Fitting a nanobody to major sperm protein

The surface this nanobody covers on major sperm protein from Spirurina nematodes is made mostly of beta strands, with a few loop residues alongside. It offers a mixture of nonpolar, polar and charged side chains.

The target sequence: MVLKRLGKITEERYDLKLEPVELRWSTNGGLQKVFLSNPTNVRRAIKVKCSDNHLYRVNPVYSFIEPGQVLSVDVARQNGGAKVDKMIFVTAKANKGDQNPRTLFTEGASKPMMVLPLIAT

The starting nanobody: QVQLQESGGGLVQPGGSLRLSCAASGDISRFALLGWYRQSPGKQRELVATIFSSGNTNHVYSVKGRFTISRENAKNAWYLQMNSLKPEDTGVYYCHAQSMTSGGSWGQGTQVTVSS

Structure prediction before any mutation:
């Protein structure tokens, strides 16, 4: 069972860790990084979603995270009004031979998610 | 850019301990994460442990319970305490620092050899 919490990974040992637990912005926008660590021995993949795709761009949108890897995700915010948004990291278990992380995020199956608040003031 | 220098490597018997230090030429409090990586012969460089600016730590499964990362911002340094060393811990250990807004910096490496 995977429990979703604001900016936190569940207690299961095969989950990823997200740092920082939120991103704060000026209304002028900018570029920041968020880090996902895979402390497990299981390969993972992520898909990144956002509540406002006009204000926020992310790179990468899909990626693998190898065992022991720390992945850097770039987040860019455009100039825009003050508001609260969220970025969602959908996660999946990956096999060693998987080549394209997109293929792991087909519709139908519920997948664990991590939430990153995006707070512009 | 900040320069990083590792120290504390060496030859040790299995079951022994070493403490690695990374000295930085500048203020480390500005980095989002500080880390230790290692490269064993014939393998790619791999993460061993990280400590985030939040104070949270991450250790890979193969070293959990044996290795502990820590930091001293006042000394611009961070450390890897390595206990219960095994031959498979042998490799070149690198320190690494990464900011939220720019790239990272690497040390030059220190050799750790665990053998009878």
């Amino acid at each position: 069972m995977v429990l979703k919490r604001l900016g936190k990974i569940t207690e299961e040992r095969y989950d990823l860790k997200l740092e920082p637990v939120e991103l704060r912005w000026s209304t002028n926008g900018g570029l920041q990084k968020v880090f996902l660590s895979n402390p497990t021995n299981v390969r993972r993949a992520i898909k990144v979603k956002c509540s406002d795709n006009h204000l926020y761009r992310v790179n990468p949108v899909y990626s693998f995270i190898e065992p022991g890897q720390v992945l850097s995700v770039d987040v860019a915010r455009q100039n825009g009004g003050a508001k609260v948004d969220k970025m969602i990291f959908v996660t999946a278990k990956a096999n060693k031979g998987d080549q394209n992380p997109r293929t792991l995020f087909t519709e139908g199956a519920s997948k664990p998610m991590m939430v990153l608040p995006l707070i512009a003031t | 850019q900040v320069q990083l220098q590792e120290s504390g490597g060496g030859l040790v018997q299995p079951g022994g301990s070493l403490r690695l230090s990374c000295a930085a030429s500048g203020d480390i409090s500005r980095f989002a994460l500080l880390g230790w990586y290692r490269q064993s012969p014939g393998k790619q460089r791999e993460l061993v442990a990280t400590i985030f600016s939040s104070g949270n730590t991450n250790h890979v499964y193969s070293v959990k319970g044996r290795f502990t990362i820590s930091r001293e911002n006042a000394k611009n340094a961070w450390y890897l305490q390595m206990n219960s060393l095994k031959p498979e811990d042998t490799g070149v250990y690198y320190c690494h620092a990464q900011s939220m807004t720019s790239g990272g910096s690497w040390g030059q490496g220190t050799q750790v050899t665990v053998s009878s």

Numbering runs sequentially along each chain, rather than by an antibody scheme. At the start, the binder's CDR1 loop meets target Phe35, CDR2 meets Glu19 and Ser37, and CDR3 reaches Pro20, Lys33 and Phe35, while the framework touches Gly68 and Val70. All structures and binding outcomes here are computed, and none is measured. Each step mutates the parent, meaning the best design so far.

What happens when the binder takes two mutations, phenylalanine 52 to serine and serine 99 to leucine? Phe52 rests against target Glu19, while Ser99 grazes target Lys33 and Phe35. Predicted affinity falls sharply, and the starting design stays the parent. The variant has no reliable placement on the target. Losing the aromatic ring is a plausible cause, but the two mutations cannot be separated.

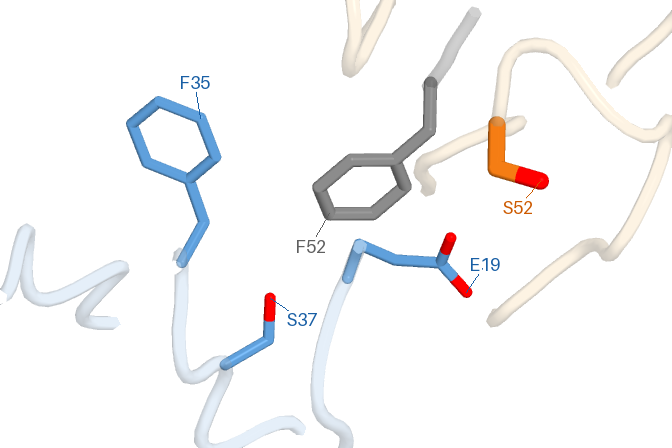
Phenylalanine 52 to serine, with the old side chain gray, the new one orange, and target Glu19, Phe35 and Ser37 blue. The close-ups each come from a single predicted structure, whose polar contacts are dashed; the text counts only contacts that most of the models share.

How does leucine 33 to phenylalanine fare in CDR1? The leucine lies against target Phe35. This variant comes out far behind in the prediction and is dropped. No dependable complex emerges. Aromatic rings can stack well, but this space may not accommodate a second rigid ring.

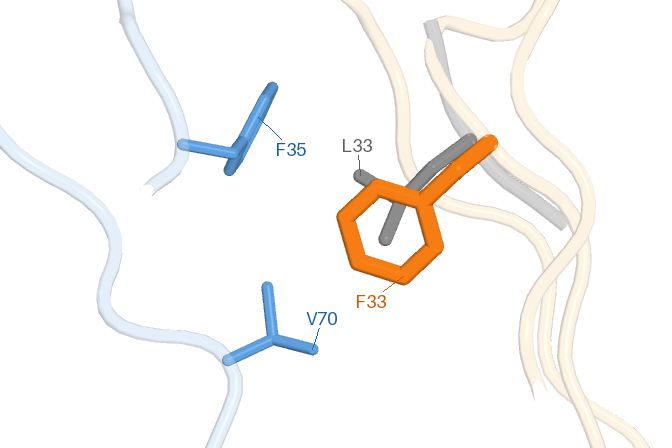
Leucine 33 to phenylalanine, with target Phe35 and Val70.

What about asparagine 56 to lysine in CDR2? Asn56 hydrogen bonds to target Glu19. Predicted binding is much weaker, so the parent stands. The binder's position becomes uncertain. Although lysine complements glutamate's charge, it may be too long to reproduce the short amide's hydrogen bond.

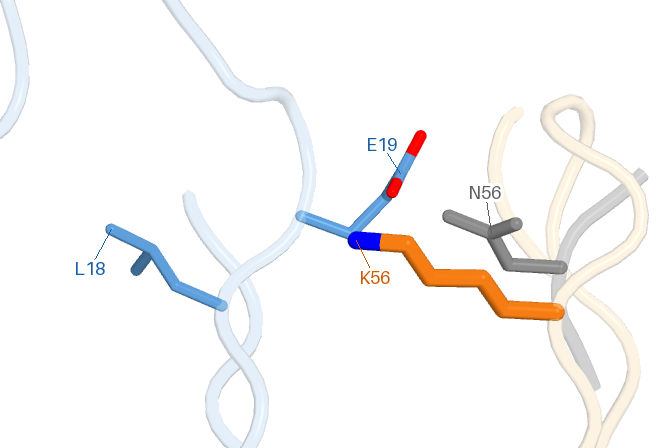
Asparagine 56 to lysine, with target Leu18 and Glu19.

What follows from serine 99 to threonine together with methionine 100 to glutamine? In CDR3, Ser99 brushes target Lys33 and Phe35, while Met100 contacts target Pro20 and shares a backbone-to-backbone hydrogen bond with Lys33. Predicted affinity rises, and this becomes the parent. Thr99 stays at the fringe. Gln100 keeps methionine's contacts, leans on target Lys33 and adds a hydrogen bond to target Gln32. An amide of similar reach probably suits this polar spot, though either mutation could contribute.

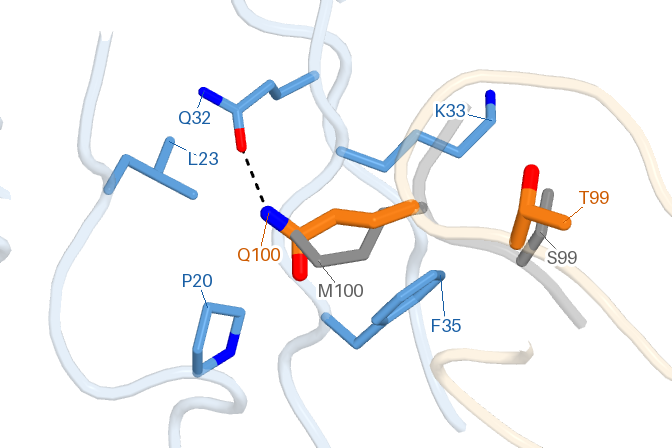
Serine 99 to threonine and methionine 100 to glutamine, with target Pro20, Gln32, Lys33 and Phe35.

Farther along CDR3, what do threonine 101 to valine and serine 102 to tyrosine do? Thr101 skims target Leu31 and Gln32, and Ser102 just reaches target Lys33. The pair comes out behind in the prediction and is discarded. Val101 retains only a faint contact with Leu31, and Tyr102 one with Lys33. The added nonpolar surface seems to find little to cover.

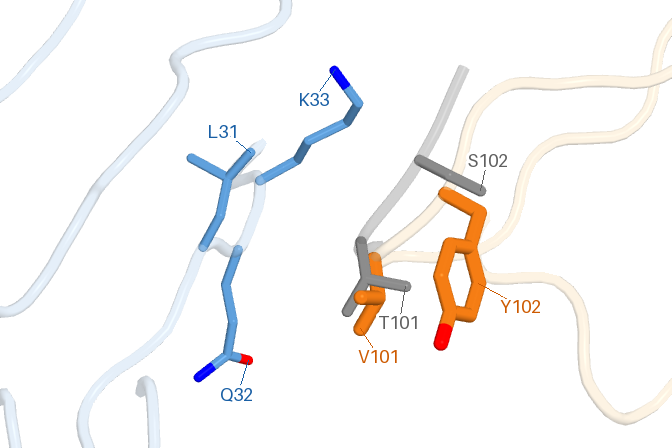
Threonine 101 to valine and serine 102 to tyrosine, with target Leu31, Gln32 and Lys33.

How does the binder respond to serine 54 to tyrosine? This CDR2 serine hydrogen bonds to target Glu19. Predicted affinity falls steeply, and serine stays. The variant cannot be placed with confidence. Tyrosine also has a hydroxyl, but carries it beyond a bulky ring, probably too far out for the same bond.

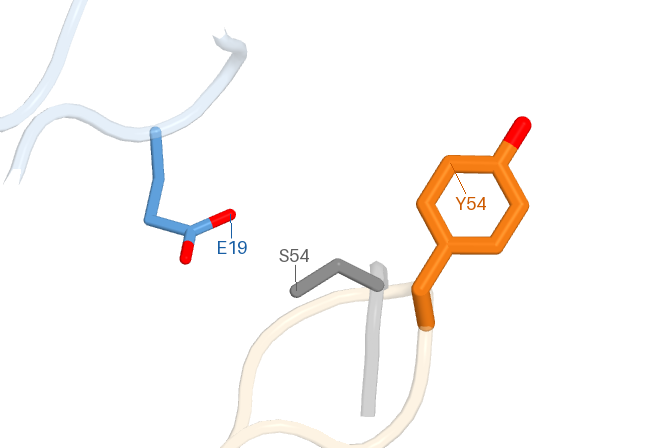
Serine 54 to tyrosine, laid onto the parent's pose beside target Glu19.

What does asparagine 58 to leucine bring? In the parent, Asn58 sits against target Ser37 and hydrogen bonds to the backbone of target Gly68. Predicted binding is weaker, and the mutation is left out. Leu58 contacts target Ser37 and Pro39, but its side chain cannot hydrogen bond. Binder Phe52 also loses contact with target Phe35, and binder Lys64 loses its bond to the Pro39 backbone, suggesting that Asn58 helps seat the wider interface.

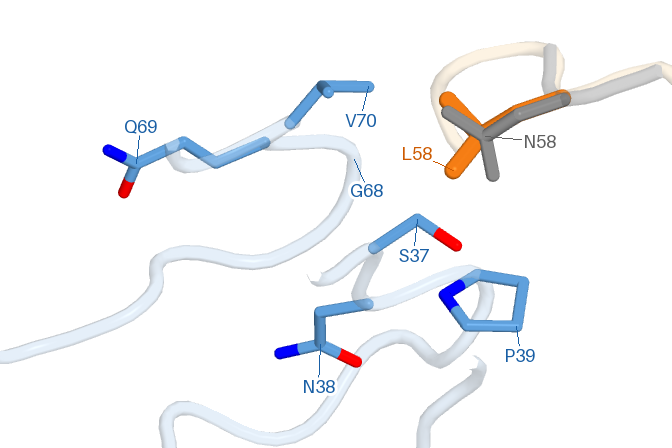
Asparagine 58 to leucine, with target Ser37, Pro39 and Gly68.

What is the effect of alanine 32 to serine? The CDR1 alanine sits against target Phe35. Serine comes out behind in the prediction, so alanine remains. Ser32 meets the same ring, leaving no lost contact to blame. Perhaps a plain methyl group suits the nonpolar neighbor better.

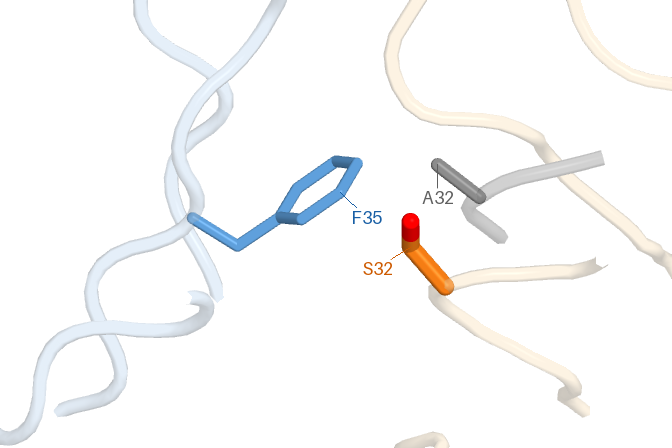
Alanine 32 to serine, with target Phe35.

And glutamine 98 to tyrosine? This CDR3 residue lies against target Lys33 and Phe35. The step brings a large fall in predicted affinity and is not kept. There is no trustworthy complex to inspect, but a stiff ring may fit poorly where glutamine can bend.

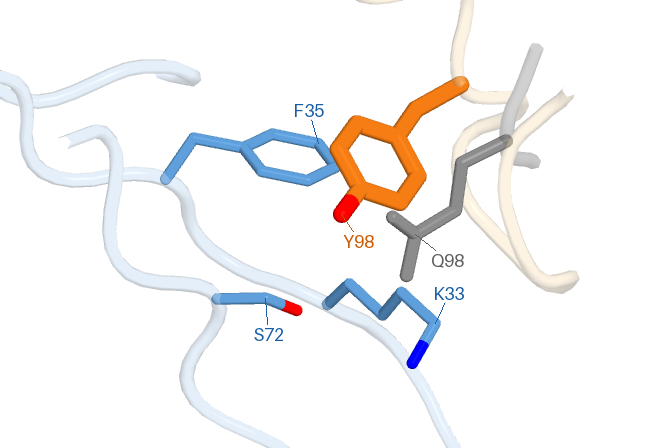
Glutamine 98 to tyrosine, with target Lys33, Phe35 and Ser72.

What comes of serine 53 to arginine? Ser53 is in CDR2 but makes no consistent contact with the target. Predicted binding is stronger, and Arg53 joins the parent. The arginine has no steady partner on the target either, so the contacts do not explain the gain.

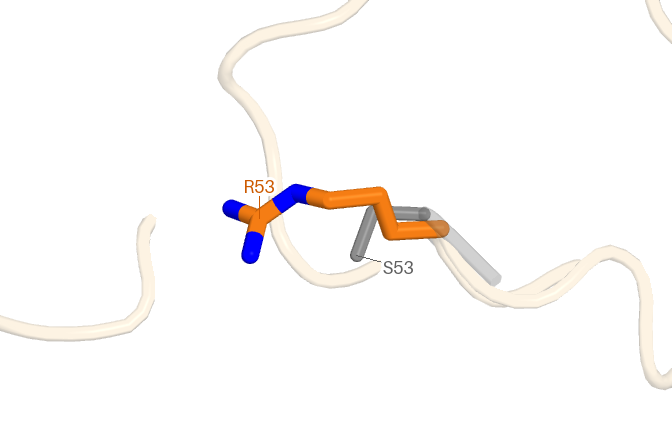
Serine 53 to arginine, with no target residue near enough to draw.

With Arg53 in place, how does asparagine 58 to leucine fare? Asn58 still touches target Ser37 and bonds to the Gly68 backbone. Predicted affinity falls, and asparagine is retained. Leu58 touches target Ser37, Pro39 and Gly68 without the hydrogen bond, while binder Leu47 and Phe52 lose contact with target Val70 and Phe35, respectively. In both backgrounds, the amide appears to support contacts beyond its own.

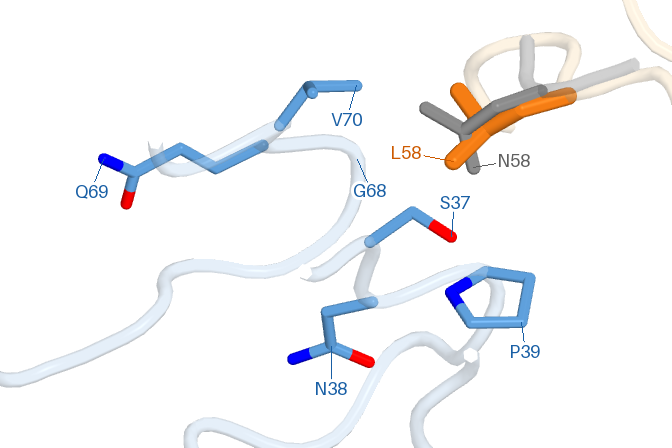
Asparagine 58 to leucine, with target Ser37, Pro39, Gly68 and Val70.

What does threonine 50 to tyrosine do in CDR2? Thr50 makes only glancing contact with target Val70. The variant lands far behind the parent in the prediction and is set aside. It finds no convincing bound arrangement, possibly because there is too little room for the ring.

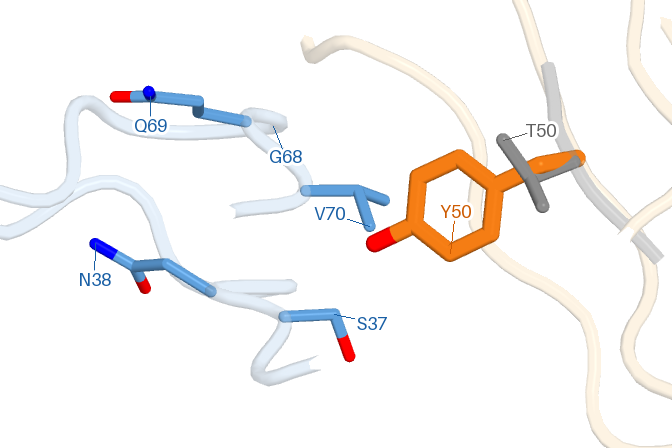
Threonine 50 to tyrosine, with target Ser37, Gly68 and Val70.

How about leucine 33 to lysine? The binder's leucine still rests on target Phe35. Lysine comes out ahead in the prediction and is carried forward. Binder Lys33 contacts the same ring, so the contacts alone do not account for the gain. Its slim, flexible chain may lie along Phe35 while its charged tip reaches water, an option that neither leucine nor the earlier phenylalanine offers.

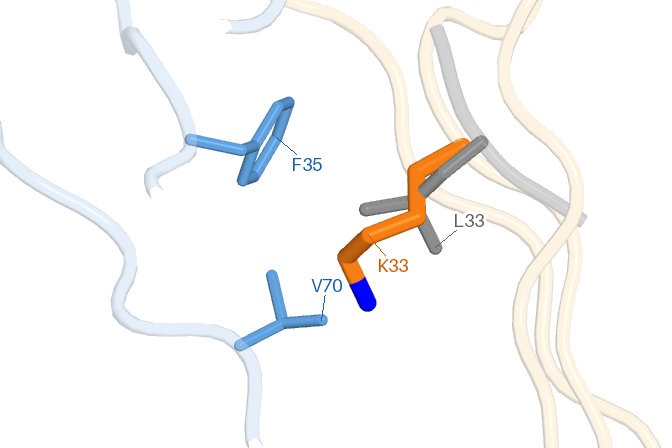
Leucine 33 to lysine, with target Phe35 and Val70.

What happens with alanine 32 to lysine plus phenylalanine 52 to tyrosine? Ala32 touches target Phe35, and Phe52 now nestles among target Glu19, Phe35, Ser37 and Val70. Predicted binding is far weaker, and neither mutation is kept. The complex is no longer well defined. Both changes add size and polarity at close contacts, so either could be responsible.

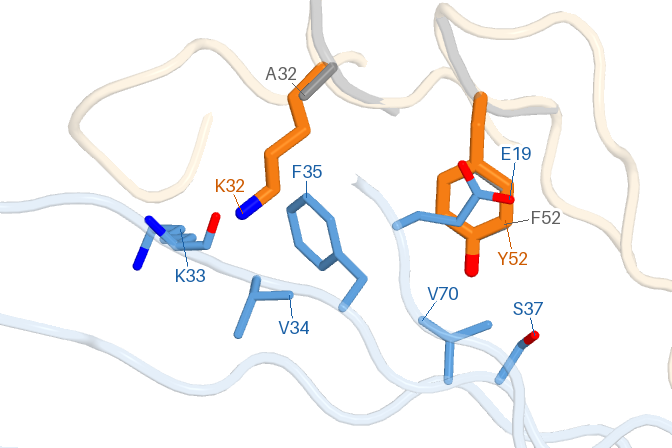
Alanine 32 to lysine and phenylalanine 52 to tyrosine, laid onto the parent's pose with target Glu19, Phe35, Ser37 and Val70.

Where does serine 54 to valine lead? Ser54 still hydrogen bonds to target Glu19. Predicted affinity falls a long way, leaving the parent unchanged. Val54 merely grazes Glu19 and has no hydroxyl to offer. Together with the tyrosine result, this suggests that the position needs both small size and a hydrogen bond donor.

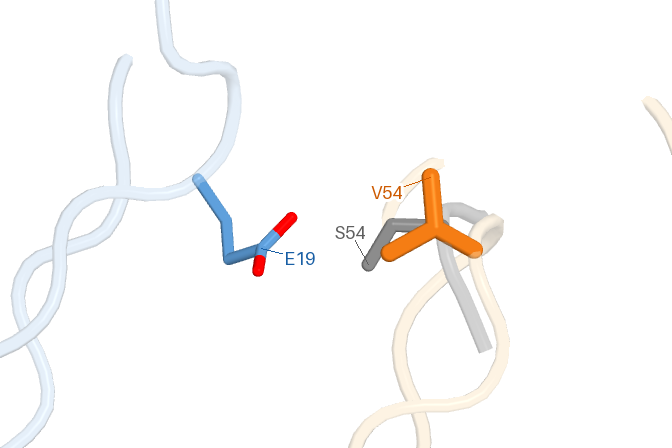
Serine 54 to valine, with target Glu19.

What about glutamine 100 to threonine? Gln100 contacts target Pro20 and Lys33 and hydrogen bonds to Gln32 and the Lys33 backbone. Predicted binding is weaker, so glutamine stays. Thr100 keeps the Pro20 contact and the backbone bond, but the Gln32 bond disappears, and neither it nor binder Gln98 presses against target Lys33. Threonine is polar but probably too short, which supports a role for glutamine in the earlier paired gain.

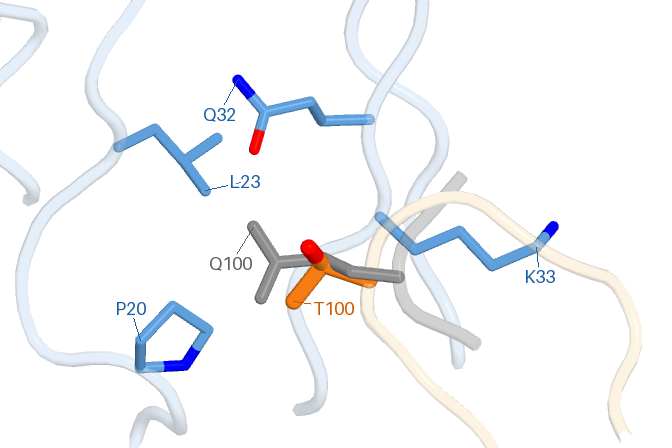
Glutamine 100 to threonine, with target Pro20, Gln32 and Lys33.

How does threonine 99 to valine compare? Thr99 lightly brushes target Lys33 and Phe35. Valine comes out behind in the prediction and is not adopted. It retains only the faint contact with target Lys33. Such marginal contacts explain little, but since the two side chains are similar in shape, the hydroxyl may help organize CDR3 or favor exposure to water.

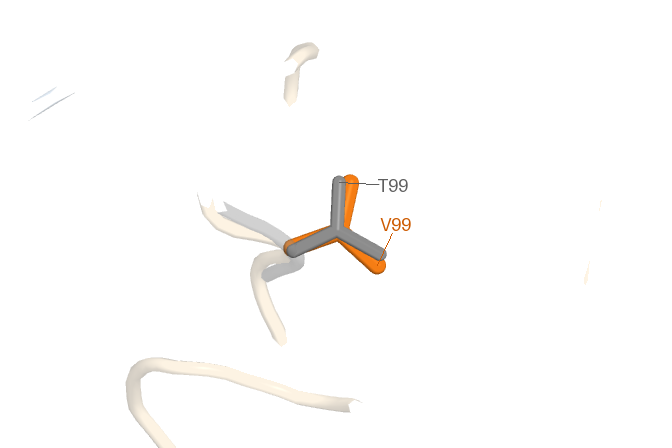
Threonine 99 to valine, with no target residue near enough to draw.

The best design carries leucine 33 to lysine, serine 53 to arginine, serine 99 to threonine and methionine 100 to glutamine. Its predicted binding is much stronger than the starting nanobody's, and its interface is modelled with confidence.

The final sequence: QVQLQESGGGLVQPGGSLRLSCAASGDISRFAKLGWYRQSPGKQRELVATIFRSGNTNHVYSVKGRFTISRENAKNAWYLQMNSLKPEDTGVYYCHAQTQTSGGSWGQGTQVTVSS

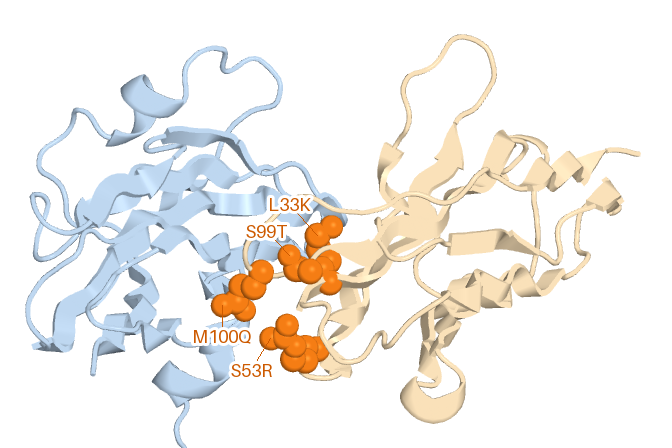
The whole final complex, with the target pale blue, the binder pale orange and the side chains that differ from the start as orange spheres.

Around target Phe35, the predictions favor a small nonpolar alanine at binder position 32 and flexible chains at 33 and 98, lysine and glutamine. Target Glu19 is best served by the short hydrogen bond donors Ser54 and Asn56. Binder Phe52 bridges these two patches, although its replacements are tested only in pairs. Amides are favored at 58, bonding to the target's Gly68 backbone, and at 100, reaching target Gln32. Arg53 and Thr99 are also preferred, for less evident reasons.

The predictions argue against new aromatic rings at binder positions 33, 50, 54 and 98, against lysine at 56 despite its complementary charge, and against trading the polar groups at 54, 58 and 99 for hydrocarbon. At the polar contacts, they favor a side chain whose length puts its hydrogen bond donor beside the target's acceptor.